Q: What chemical problem does this site on the cyclase pose for a binder?

A: It combines strands whose backbones offer hydrogen bonds with hydrophobic patches and charged side chains. A binder has to cover the nonpolar surface while satisfying the polar groups it takes out of water.

Q: The target sequence is: MDSPYHRYPSGRDIGDLDIDELVLPGVVVDARGLEPYDELGVEVVPSDRELTNRAVLFNFGWDEHWDTEQYRSYPYISDALIDRLIDENVGLVGVDTINVDDHRNPSRPAHSRLLDEEIFIVENLTGLDALHGESFRLFAVPIKASQTAAMPIRAFAELD

The starting minibinder is: GASEISLSEFIREYSGGRPPELVEPGGLRYIPMNWAVLPLSEEDEELTEEQMEEILAQMEELDREIMEFMAERARRR

What is the evidence for comparing its variants?

A: Every outcome comes from assessing the interface in a predicted structure, so structures and outcomes alike are computed, not measured. Each variant is compared with the parent, the best design up to that point.

Q: What comes of pairing Pro39Val, in the binder's second strand, with Glu45Val in the following loop?

A: The pair is predicted to be advantageous and becomes the parent. Pro39 rests against target His111, Ile121 and Glu123, whereas valine, with the amide hydrogen that proline lacks, forms a backbone hydrogen bond to Ile121. Position 45 gives up a hydrogen bond to target Thr148 and lies against Ala149 and Ala150. Either substitution could be responsible.

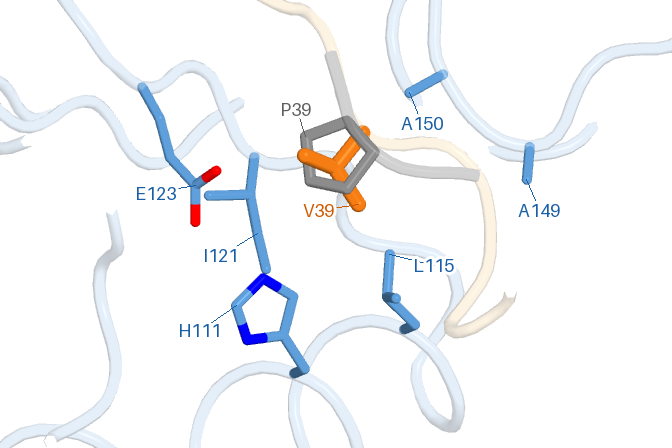
Pro39Val is shown near target His111, Ile121 and Glu123, with the old side chain gray, the new one orange and target residues blue. These views use one predicted model apiece and draw its polar contacts as dashes; the description keeps to bonds found in a majority of the models.

Q: What about Met70Ile, in the second helix?

A: It is predicted to be neutral, so methionine stays. Isoleucine only grazes target Phe156, which methionine leans on, while binder Leu62 gains contact with target Pro142. Close packing at position 70 may be dispensable.

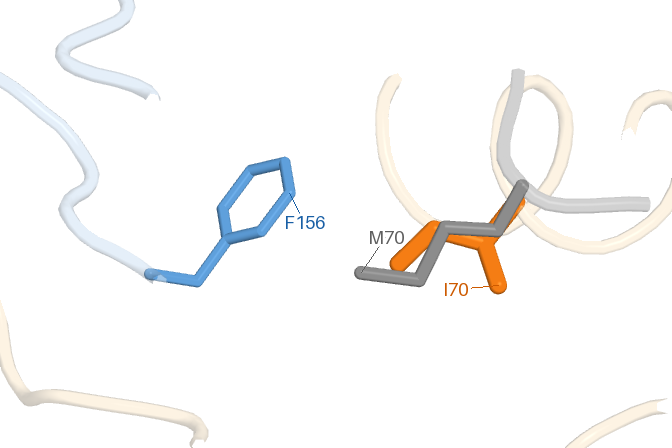
Met70Ile is shown beside target Phe156.

Q: And Gly16Lys, in the loop after the first helix?

A: The variant ranks level with the parent and is not kept. Lysine reaches target Trp66, which glycine hardly meets, but the added contact brings no evident benefit.

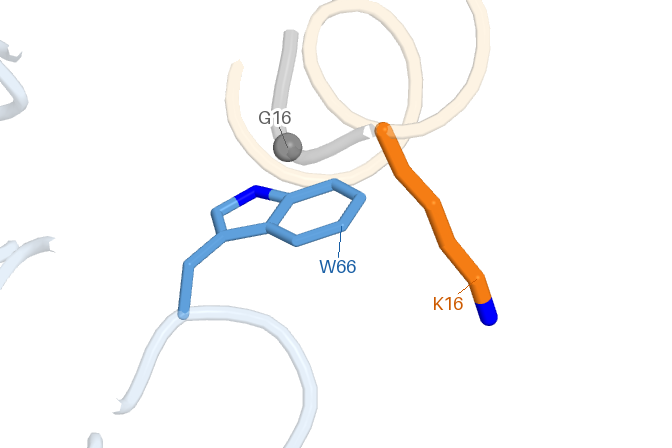
Gly16Lys appears with target Trp66.

Q: How does Arg73His, in the second helix, fare?

A: Predicted affinity is lower. Arginine forms a salt bridge with target Glu158, despite the like charge of target Arg137 nearby. The shorter, mostly uncharged histidine holds no lasting contact. Binder Arg29 takes up a bridge to Glu158, apparently without making up the loss.

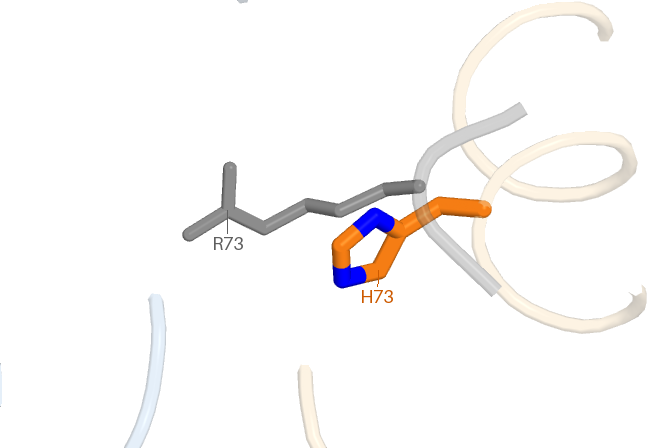
Arg73His is shown with the old binder laid onto the new pose and no target residue near enough to draw.

Q: What does Ala71Glu do in the same helix?

A: It is predicted to be tolerated, and the parent is unchanged. Neither residue makes steady contact with the target, which probably explains the indifference to charge.

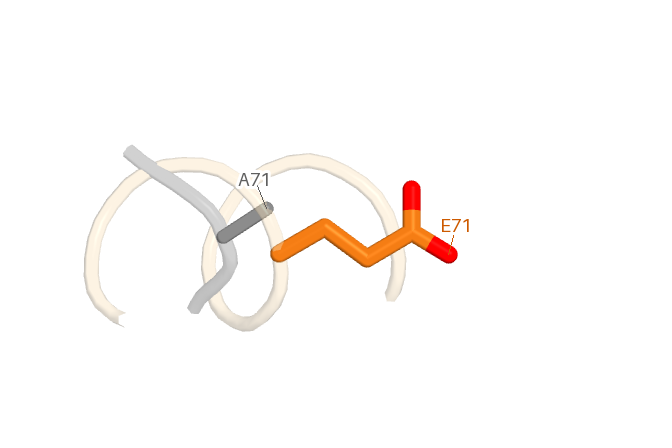
Ala71Glu is shown with no target residue close enough to draw.

Q: And Leu62Tyr, also in that helix?

A: This is predicted to be strongly damaging. Leucine sits against target Val141 and Ile143. Tyrosine keeps both, adds target Pro142 and Arg154, and hydrogen bonds to the Val141 backbone, while binder Ile66 loses target Phe156. Despite its extra contacts, the ring may be too bulky for the helix to seat well.

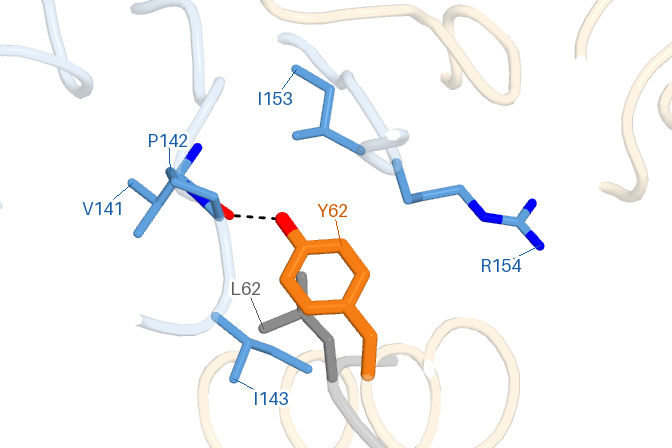
Leu62Tyr is shown among target Val141, Pro142, Ile143 and Arg154.

Q: What happens with Ala36Arg, in the second strand?

A: It ranks far lower. The backbone bond to target Ile153 survives, but alanine's packing there gives way to arginine's contacts with target Asn124 and Leu125. Binder Leu7, Ser8 and Ile11 all lose contacts, suggesting that the long side chain disturbs the first helix.

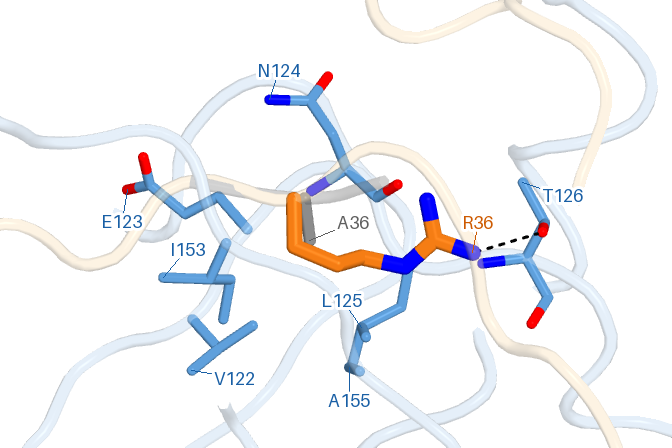
Ala36Arg appears with target Asn124, Leu125 and Ile153.

Q: How do Leu7Ala and Arg12Ser fare together in the first helix?

A: The combination is predicted to be deleterious. Leu7 covers target Ala150, Met151 and Pro152, while Arg12 bonds to the backbone of target Trp66 and touches Tyr71 and Ile98. Both shorter replacements merely skim the surface. Lost packing is a likely cause, but the blame cannot be divided.

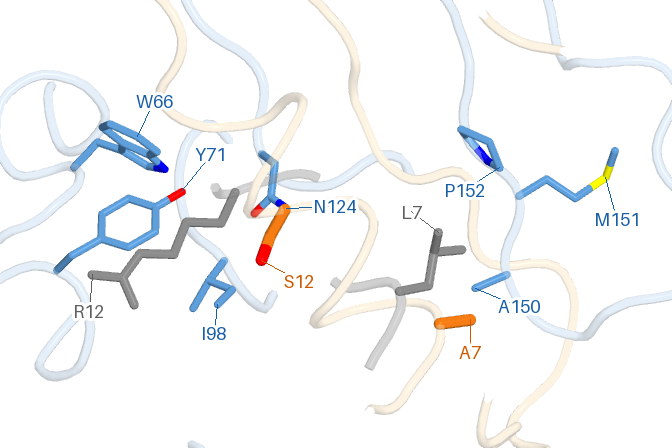
Leu7Ala and Arg12Ser are shown with target Trp66, Tyr71, Ile98, Ala150, Met151 and Pro152.

Q: What about Asn34Pro, in the loop between the strands?

A: Predicted affinity is higher, and this variant becomes the parent. Proline stays against target Thr126, although asparagine's backbone hydrogen bond to it is lost. Elsewhere, binder Val39 gains target Glu123 and binder Ile55 gains target Pro152. Proline's restricted backbone may hold the loop in a suitable shape.

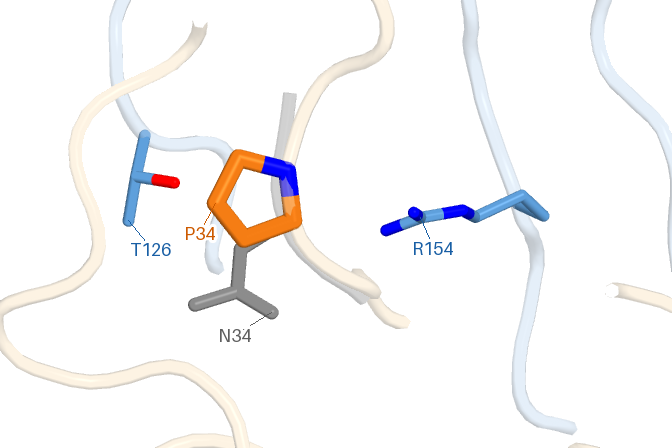
Asn34Pro is shown near target Thr126 and Arg154.

Q: And Arg12Gln, in the first helix?

A: The substitution is predicted to be neutral and is not carried forward. Glutamine lies against target Trp66 and Tyr71 without arginine's hydrogen bond to the Trp66 backbone. Neither that bond nor the positive charge seems essential.

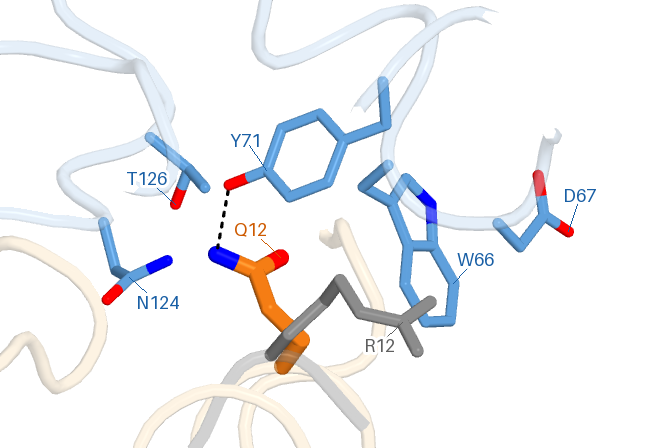
Arg12Gln appears with target Trp66 and Tyr71.

Q: What does Leu62Phe do in the second helix?

A: Predicted affinity is much lower. Phenylalanine retains leucine's contacts with target Val141 and Ile143 and adds Arg154, while binder Met33 loses its backbone bond to that arginine. Since phenylalanine has no hydroxyl, the trouble it shares with tyrosine is probably aromatic bulk.

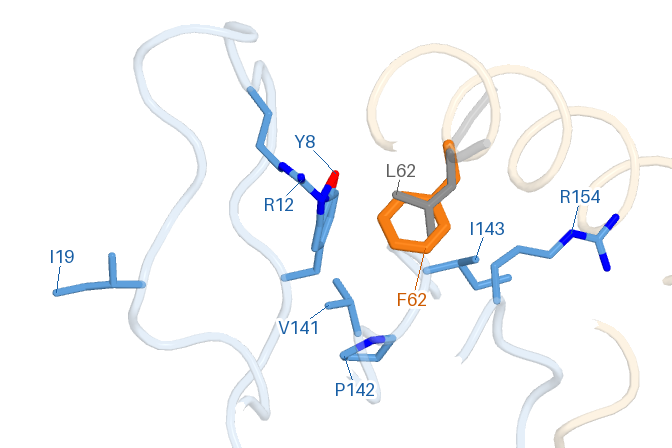
Leu62Phe is shown among target Val141, Ile143 and Arg154.

Q: How about Val39Ala, in the second strand?

A: It is predicted to be highly deleterious. Alanine keeps the backbone bond and packing with target Ile121 but no longer reaches Glu123, and binder Arg12 loses target Trp66 and Tyr71. Backbone pairing alone appears insufficient. Valine's branched side chain may both fill the space and favor a strand conformation.

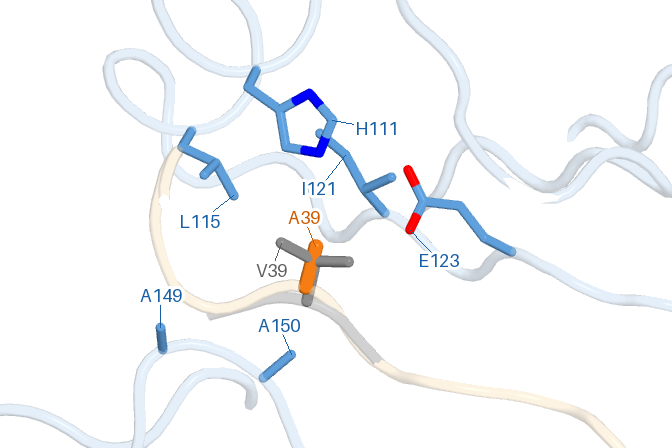
Val39Ala is shown with target His111, Ile121 and Glu123.

Q: And its neighbor, Leu38Arg?

A: This variant ranks far below the parent. Leucine nestles among target Ile14, Phe120, Pro142, Met151 and Ile153. Arginine preserves the backbone bond to Met151 but loses Ile14 and Pro142. Placing a charge in such nonpolar surroundings is likely costly.

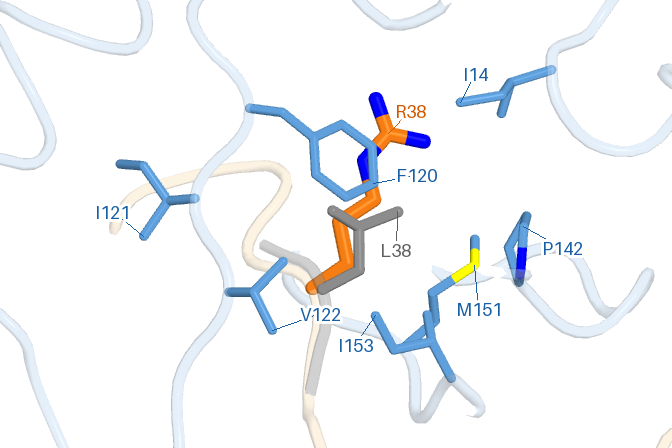
Leu38Arg appears among target Ile14, Phe120, Pro142, Met151 and Ile153.

Q: What follows from Trp35Tyr, in the loop between the strands?

A: It is predicted to be damaging. Tryptophan spans target Ile143, Pro152, Ile153 and Arg154, whereas tyrosine meets target Trp66 and Thr126 instead. The smaller ring seems to abandon a patch that suits the broad indole.

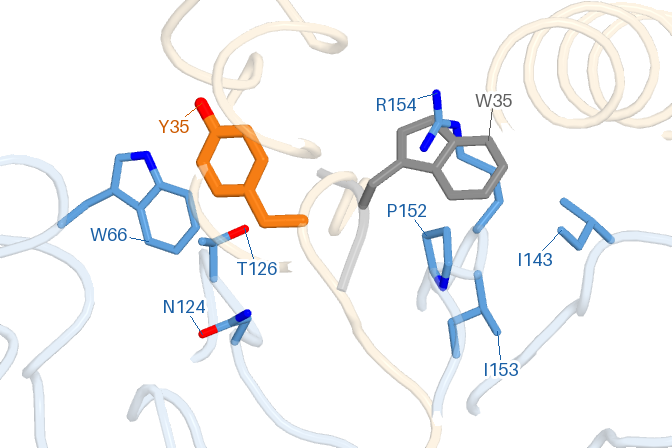
Trp35Tyr is shown with target Trp66, Thr126, Ile143, Pro152, Ile153 and Arg154.

Q: How does Arg12Pro fare in the first helix?

A: It ranks lower. Proline still touches target Tyr71 but loses the bond to the Trp66 backbone, and binder Ile11 comes away from target Pro152. Because glutamine manages without that bond, helix distortion or lost polarity is a likelier explanation.

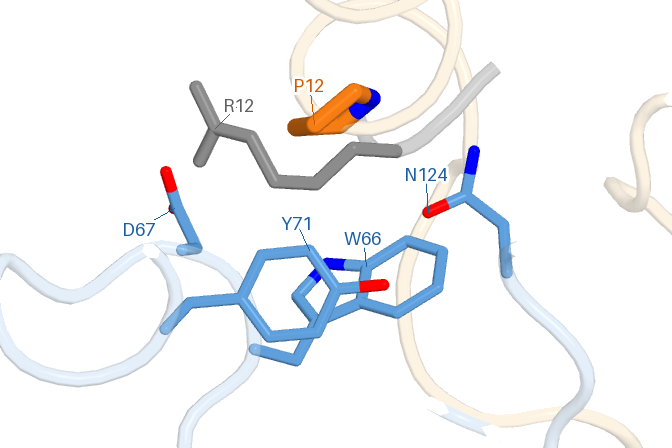
Arg12Pro is shown near target Trp66 and Tyr71.

Q: What does Leu62Tyr do now that the parent carries Pro34?

A: Again, predicted affinity is far lower. Tyrosine extends beyond leucine's contacts and bonds to the backbones of target Val141 and Arg154. However, binder Met33 loses target Leu131, and binder Trp35 loses target Ile143. The ring may gain its contacts at the expense of the surrounding fit.

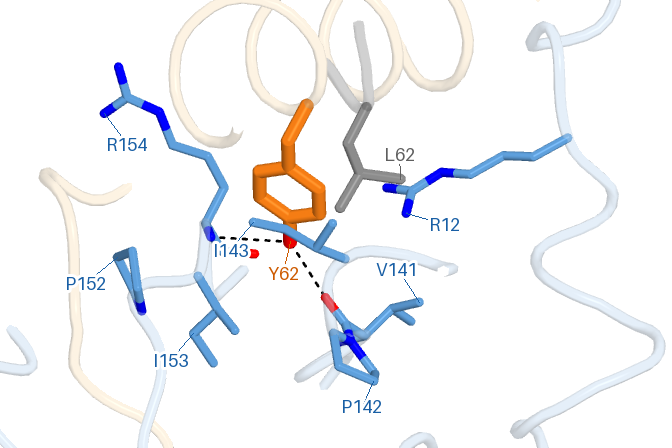
Leu62Tyr appears with target Val141, Pro142, Ile143, Ile153 and Arg154.

Q: And Met33Leu, in the loop between the strands?

A: It is predicted to be beneficial and joins the parent. Leucine keeps methionine's packing with target Leu131 and Ala155 and its backbone bonds to Arg154 and Ala155, while dropping Phe156. The contacts do not explain the gain, though a less flexible side chain may cost less to fix in place.

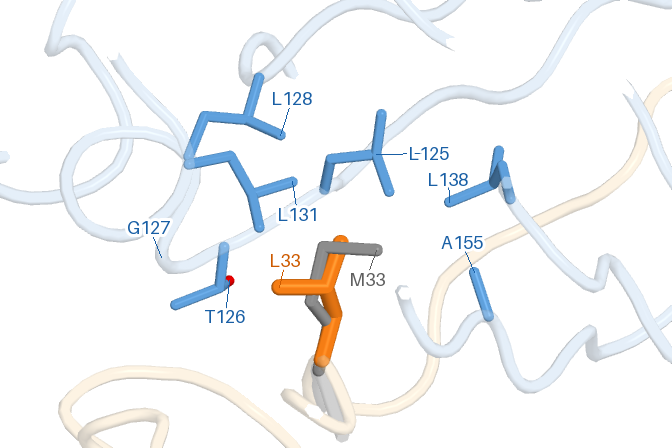
Met33Leu is shown near target Leu128, Leu131 and Ala155.

Q: What about Ile11Val in the first helix together with Pro32Ile in the first strand?

A: The pair is predicted to be tolerated but is not adopted. Valine preserves the contact with target Pro152, and Ile32 settles against target Arg154 and Phe156, which proline only brushes. Binder Arg12 loses its bonds to the target backbone. The effects could be individually small or could cancel.

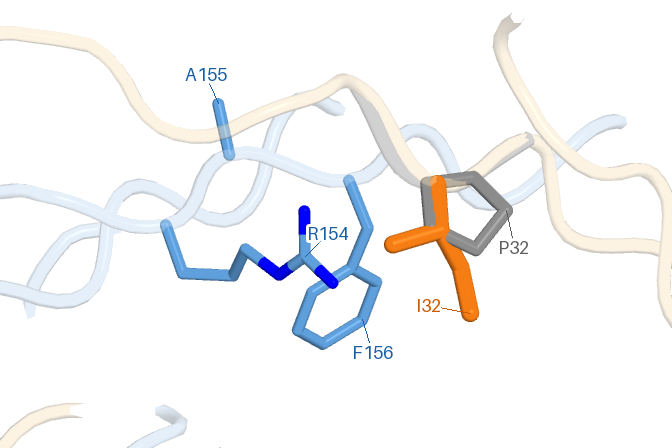
Pro32Ile is shown with target Arg154, Ala155 and Phe156.

Q: How does Arg12Leu, in the first helix, compare?

A: It ranks below the parent. Leucine contacts target Trp66 and Tyr71 but cannot make arginine's hydrogen bonds to the backbones of target Trp66 and Thr68. The tolerated glutamine has the same packing partners as leucine, so contacts alone do not explain the difference. The position may prefer a polar tip.

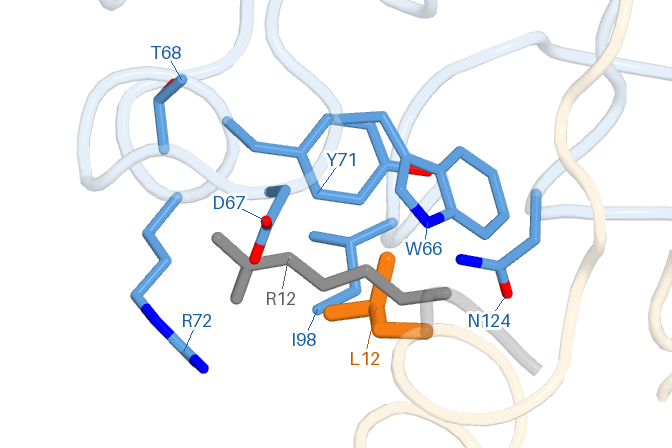
Arg12Leu appears with target Trp66, Thr68 and Tyr71.

Q: Which design ranks highest overall?

A: The one carrying Met33Leu, Asn34Pro, Pro39Val and Glu45Val. It ranks far higher than the starting design, and its interface is predicted with confidence.

Its sequence is: GASEISLSEFIREYSGGRPPELVEPGGLRYIPLPWAVLVLSEEDVELTEEQMEEILAQMEELDREIMEFMAERARRR

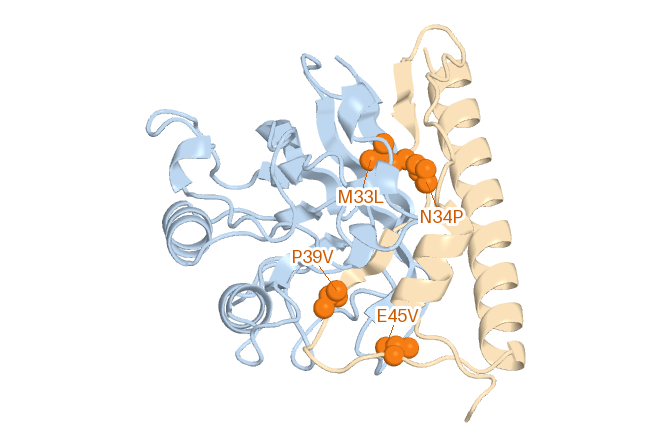
The whole complex shows the target in pale blue, the binder in pale orange and the side chains that differ from the start as orange spheres.

Q: What does this target want from a binder?

A: The predictions favor an extended segment, binder residues 29 to 41, that pairs with the target's backbone and presents well-fitted nonpolar side chains. That means leucine at 33, proline at 34, tryptophan at 35, a small alanine at 36, leucine at 38 and valine at 39. Valine at 45 is favored alongside Val39, though its own contribution is unknown.

On the binder's helices, they favor leucine at 62, arginine at 73 within reach of target Glu158, and a long polar residue at 12. Leu7 is probably worth keeping, while positions 16, 70 and 71 show some latitude.

They disfavor aromatic rings at 62, arginine at 36 or 38, smaller replacements at 35, 39 or 73, and proline or leucine at 12. In these models, a side chain's fit appears to matter more than how many target residues it touches.